User: The target is the pyrophosphatase PpaX from Bacillota: MIKSILFDFDGTLINTNDVIIEAWQYTYKHYGFDEVPVEHITKCFGEPLLVTMAREFPDIDPEESASVYRQRQADMAEKLVTVFDGIPVLLKELKRAGYKIGIVTSRTRESTMRYLKQFDIEEYFDGVVTCDDTDRHKPDPEPVLMGLKKLDTDKDCALMIGDSSFDMKSANNAGVKTVLVGWRAAAENGDVGECRVDYSIERPMDLMEILKEM

The starting design is a 73-residue minibinder: MELTQRQFDRLWEIVKAIQPVMWPLKKRAREMREKGLDPEGVKFLEDTAAELNAIARPILDFMAKYAPPGSEQ

Backbone model:
Amino acid sequence: MIKSILFDFDGTLINTNDVIIEAWQYTYKHYGFDEVPVEHITKCFGEPLLVTMAREFPDIDPEESASVYRQRQADMAEKLVTVFDGIPVLLKELKRAGYKIGIVTSRTRESTMRYLKQFDIEEYFDGVVTCDDTDRHKPDPEPVLMGLKKLDTDKDCALMIGDSSFDMKSANNAGVKTVLVGWRAAAENGDVGECRVDYSIERPMDLMEILKEM
Amino acid sequence: MELTQRQFDRLWEIVKAIQPVMWPLKKRAREMREKGLDPEGVKFLEDTAAELNAIARPILDFMAKYAPPGSEQ
């Protein structure tokens, strides 16, 4: 019987696509380049920022171009970062149904908590695992195992909900069943490949249907 | 298959050594081109910078594909 739901943050609960796209287009323009097709930006989602900067701006110190990018993200975050449609309703329904809810994110604690407060959804989460909480990171199982620990939940009683192969692999390695989300449609959802995906959902409330069948 | 953080860092050091050498060559070629000077010298500088970039590019592609987790931002 499932008792706990672990969520990734970026691309699962919050939509950062617009701020990432804006920051890239701003950075291209900053260095005198024309705008690029959005597809070129979304193909780079998931890559290390400095590596992408070195590739896209070979004539610029990658730390410098990354600084321009990060500053633009910070300037535009409040306006352009949103919660995905249906997430607040899902979180409310999960709590009403008695589930424990956690976050397992590669993001820092400071940033994560800032968005939780901004979107007034902090109250739904019984535990939050950030990059600050673990030595090892996705796809290593440690972040998911830490999430189980914070929720006082056995691995067989939890689901991991995410949008990327890193989420799926981390949960696979932790022995936790996986749900792949499909609502990050504006971004390239990479082929999850050799990951075990136990369920796939297209809308947040579809998770409630899966839970009823368990 | 993932790079360890140490392997990733060592590859990054190589890229960081190549790119600063490339930048002055491109700058000099641009200055000479604007003045209409020495077209063969301009081509030599441009070709040399392109060769340096061609060395760095596969390293960057490899790093992007096999990066350790948690480095995305």

Where do they meet?

Expert: The binder's two helices lie against a target stretch from Glu47 to Pro62, which mixes nonpolar side chains with charged ones such as Arg55 and Asp59. The binder's C-terminal loop reaches the target's Gly46, Pro48, Leu49 and Pro139. All structures and binding effects here are computed and would need experiments to confirm them.

User: What does W23F do?

Expert: Predicted affinity falls. In the binder's first helix, Trp23 hydrogen-bonds to the backbone of target Pro58 and rests against Asp59, Ile60 and Asp61. Phenylalanine lacks the ring NH for that bond, a plausible cause, though this variant has no reliable pose.

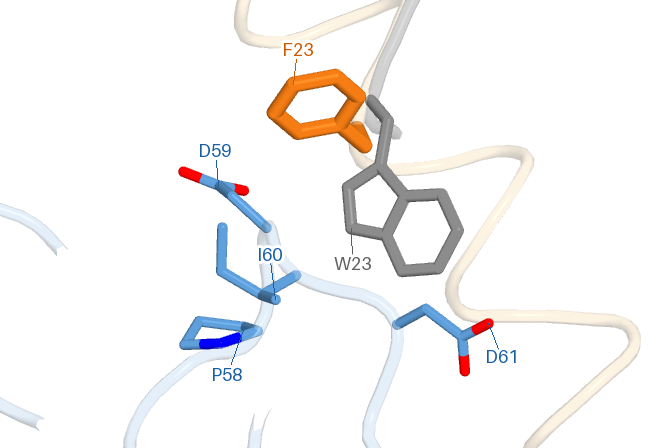
W23F near target Pro58, Asp59, Ile60 and Asp61, with the old side chain gray, the new one orange and target residues blue. Only one of the repeated predictions is pictured each time, with dashes for its possible hydrogen bonds; the discussion ignores those that don't recur across predictions.

User: What about Q19H/D61N?

Expert: The pair is expected to hurt. In the first helix, Gln19 hydrogen-bonds to the backbone of target Ala54, whereas histidine only packs against Ala54 and Pro58. In the second, binder Asp61 forms a salt bridge with target Arg55, which neutral asparagine hardly reaches. Two hydrogen bonds appear elsewhere but apparently do not compensate. Either mutation could be responsible.

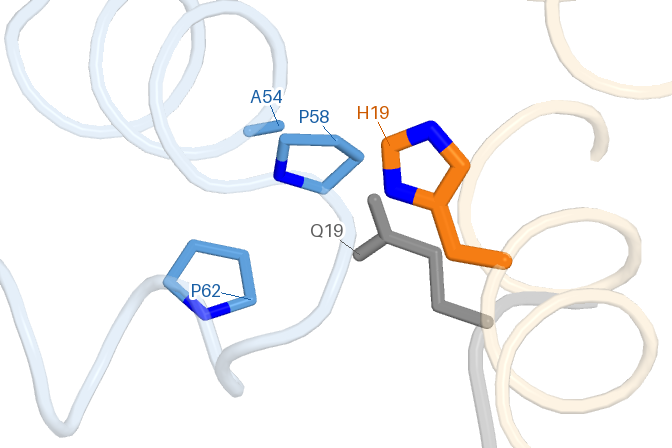
Q19H with target Ala54, Pro58 and Pro62.

User: And W23Y?

Expert: Predicted affinity is lower. Tyrosine can donate a hydrogen bond, but its hydroxyl may be poorly placed to replace tryptophan's bond to target Pro58. No dependable pose is available to check that.

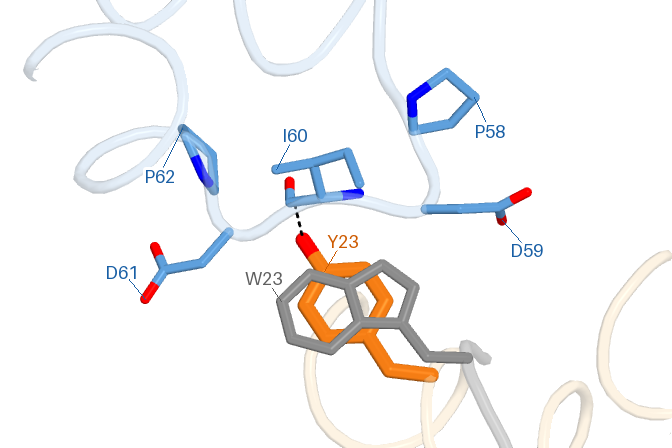
W23Y beside target residues Pro58 through Pro62.

User: How does W12V/E72N fare?

Expert: Predicted affinity falls sharply. Trp12, in the binder's first helix, covers target Leu50, Val51, Ala54 and Pro62, while Glu72 in its C-terminal loop touches target Gly46. Valine is probably too small for that nonpolar patch, but the pose is uncertain and the two mutations cannot be separated.

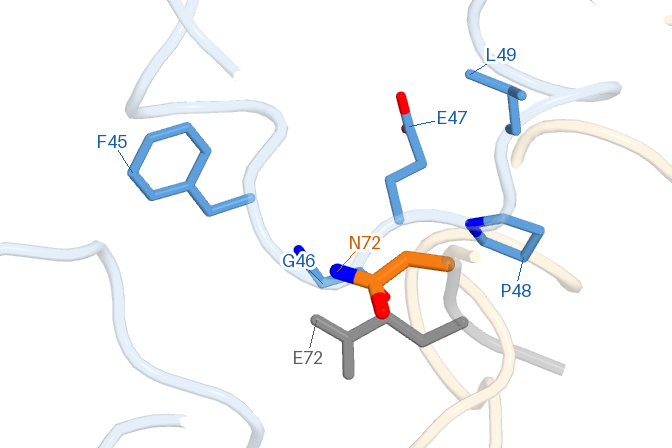
E72N beside target residues Phe45 through Leu49.

User: What happens with A64Y?

Expert: It is expected to hurt badly. Ala64, in the binder's second helix, sits against target Glu47. A bulky ring may not fit where a methyl group does, although no trustworthy pose shows this.

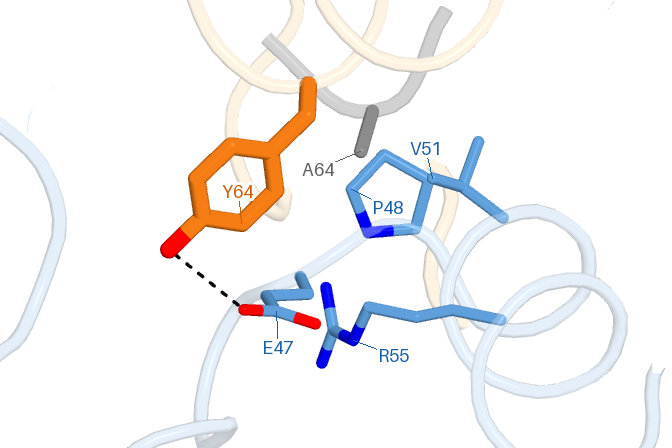
A64Y with target Glu47, Pro48, Val51 and Arg55.

User: And E2Y/N53Q?

Expert: Predicted affinity rises, making this variant the running best. Near the binder's N-terminus, Glu2 has no lasting contact, whereas tyrosine hydrogen-bonds to target Ser165 and packs against Phe166 and Lys169. In the second helix, Asn53 only grazes target Pro58, and the longer glutamine rests on it. Both add contact, so this variant alone cannot assign credit.

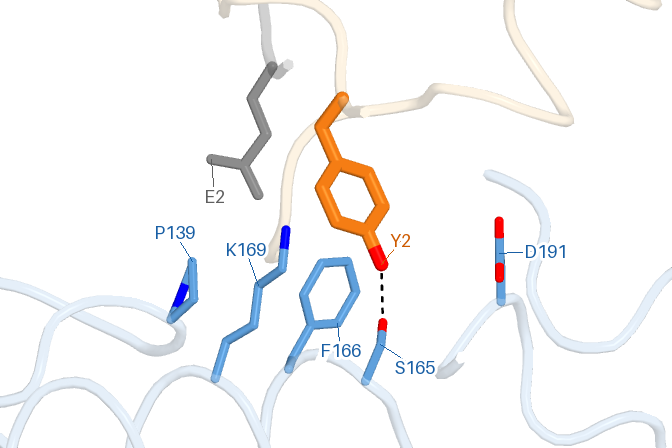
E2Y with target Pro139, Ser165, Phe166, Lys169 and Asp191.

User: What does W12F do on that background?

Expert: Predicted affinity decreases. Phenylalanine keeps tryptophan's contacts with target Leu50 and Pro62 but loses Val51 and Ala54. The patch seems to need the breadth of a double ring.

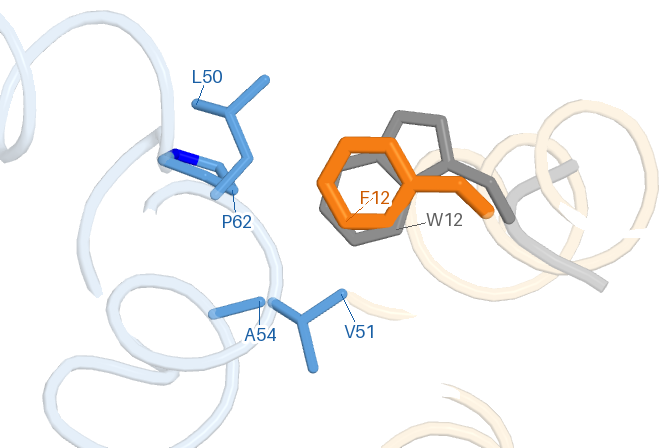
W12F with target Leu50, Val51, Ala54 and Pro62.

User: What about P68T?

Expert: It is expected to help, and joins E2Y/N53Q in the running best. In the binder's C-terminal loop, proline brushes target Phe166, and threonine only brushes Pro48, His137 and Lys138, which explains little. Elsewhere, binder Tyr2 gains contact with target Pro139, binder Gly70 forms a backbone hydrogen bond with target Gly46, and binder Glu72 bonds through backbone to target Tyr69, while binder Ser71 leaves target Pro48. Removing a rigid proline may let the loop settle differently.

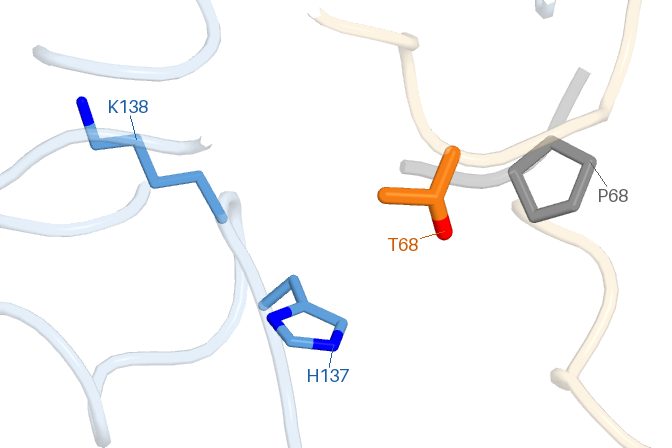
P68T with target His137 and Lys138.

User: And L60E?

Expert: Predicted affinity is much lower. From the binder's second helix, Leu60 packs against target Val51, Ala54 and Arg55, and glutamate scarcely touches them. Despite the nearby positive charge, this spot appears to favor nonpolar packing, and new contacts elsewhere do not make up the loss.

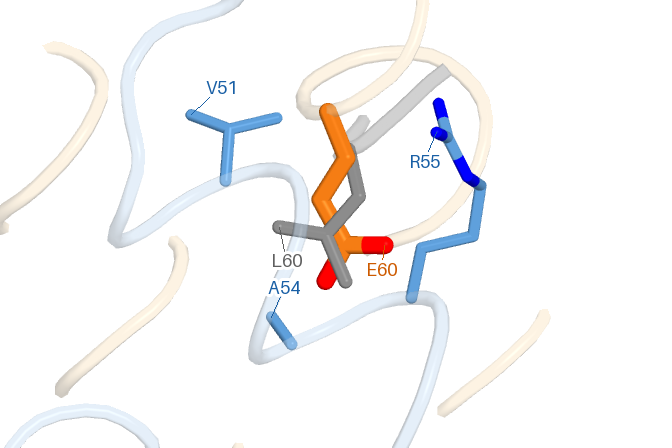
L60E with target Val51, Ala54 and Arg55.

User: What does the reversion Q53N do?

Expert: Predicted affinity is essentially unchanged, and the running best keeps Gln53. Asparagine gives up most of the contact with target Pro58, so that contact seems to matter little. This points to E2Y as the main contributor in the earlier pair.

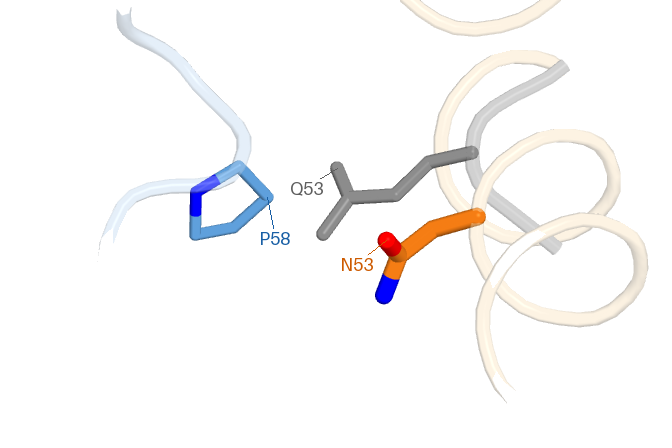
Q53N with target Pro58.

User: How about L60R?

Expert: Predicted affinity decreases steeply. Arginine would replace leucine's packing with a positive charge near target Val51, Ala54 and Arg55, though its pose is unresolved. Since both charges fare poorly, lost hydrophobic packing is the likelier shared cause.

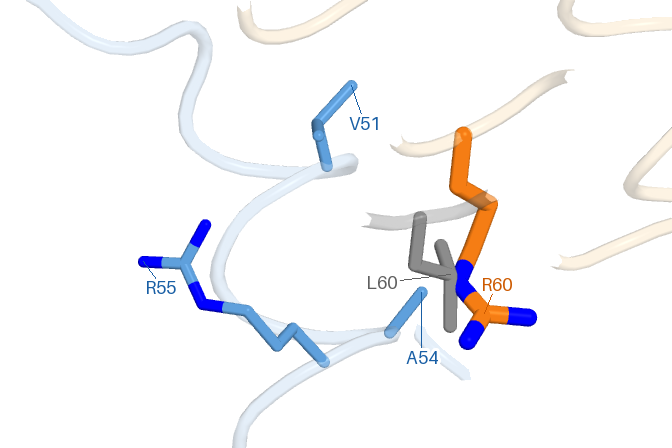
L60R with target Val51, Ala54 and Arg55.

User: And A67R?

Expert: It is expected to hurt. At this binder loop position, alanine and arginine both rest on target Pro48. Binder Gln73 gains contact with target Ile20, but binder Gly70 loses its backbone bond to target Gly46, so the larger side chain may disturb the loop.

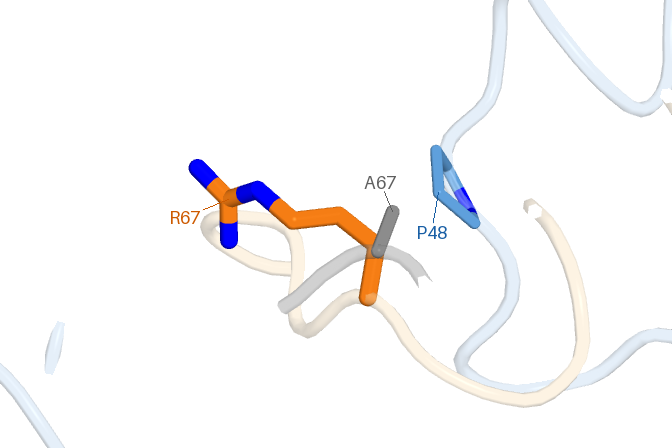
A67R with target Pro48.

User: What does W23F do in the current running best?

Expert: Predicted affinity is again lower, this time with a pose to inspect. Phenylalanine packs along target Pro58 through Asp61 but loses the Pro62 contact and the hydrogen bond to Pro58. A new salt bridge from binder Lys16 to target Asp61 does not offset this. Packing alone appears insufficient here.

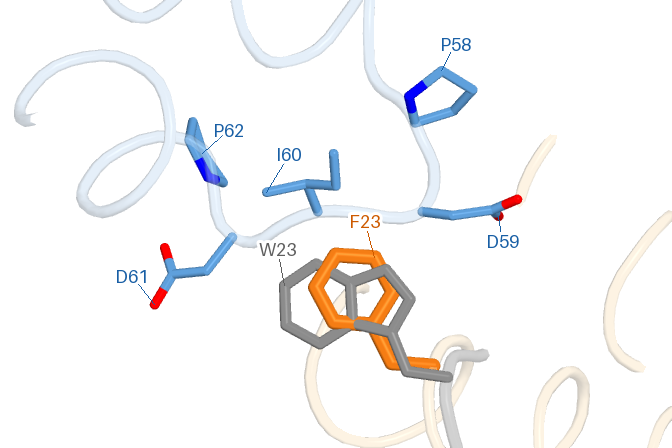
W23F beside target residues Pro58 through Pro62.

User: What about P69E?

Expert: Predicted affinity increases, and the mutation enters the running best. Pro69 in the binder's loop packs only against target Phe166. Glutamate keeps that contact, hydrogen-bonds to Ser106, and makes both a salt bridge and a backbone hydrogen bond with Lys138. Binder Thr68 also gains contact with target Pro139. These additions seem to outweigh the like charge of nearby target Asp167.

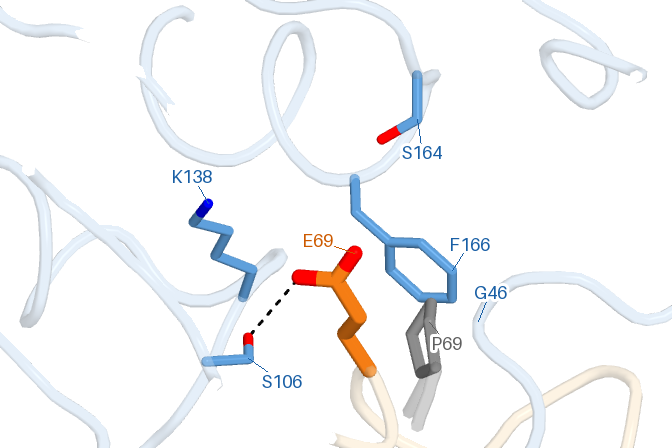
P69E with target Gly46, Ser106, Lys138, Ser164 and Phe166.

User: And W23R?

Expert: Predicted affinity stays about level, so Trp23 remains. Arginine loses packing against target Asp61 and Pro62, but keeps Asp59 and Ile60 and hydrogen-bonds to the backbones of both Pro58 and Ile60. Set beside phenylalanine and tyrosine, this suggests that a well-placed donor matters more than an aromatic ring.

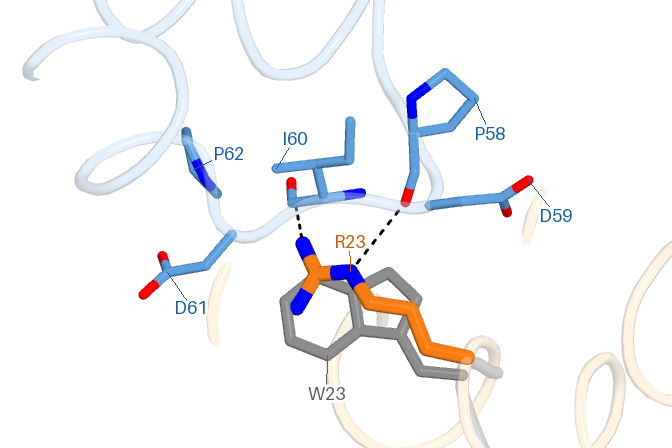
W23R beside target residues Pro58 through Pro62.

User: Which design is best overall?

Expert: The one carrying E2Y/N53Q/P68T/P69E, with a confidently modelled interface and a predicted affinity far above the start: MYLTQRQFDRLWEIVKAIQPVMWPLKKRAREMREKGLDPEGVKFLEDTAAELQAIARPILDFMAKYATEGSEQ

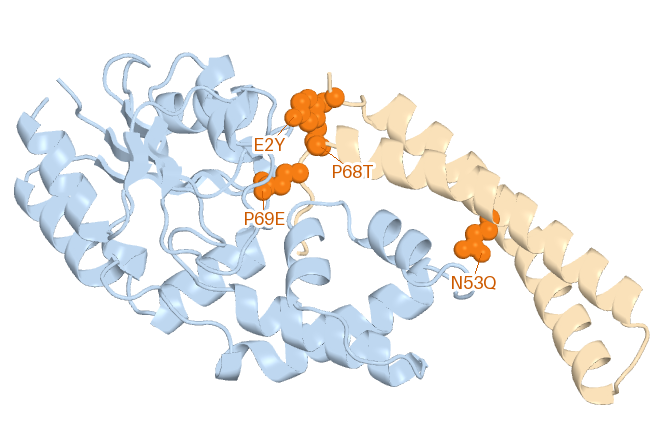
The final complex, with the target pale blue, the binder pale orange and side chains that differ from the start as orange spheres.

User: What does this target want from a binder?

Expert: The predictions favor a nonpolar core over target Leu50, Val51 and Ala54, with a broad tryptophan at binder position 12 and leucine at 60. Position 23 suits a donor that reaches the backbone of target Pro58, either tryptophan or arginine.

At the edges, they favor tyrosine at binder position 2, near target Pro139 and Lys169, threonine over proline at 68, and glutamate at 69, facing target Ser106 and Lys138. Position 53 accepts asparagine or glutamine.

They disfavor a smaller side chain at binder position 12, a charge at 60, phenylalanine or tyrosine at 23, bulky replacements for the alanines at 64 and 67, and the combination Q19H/D61N.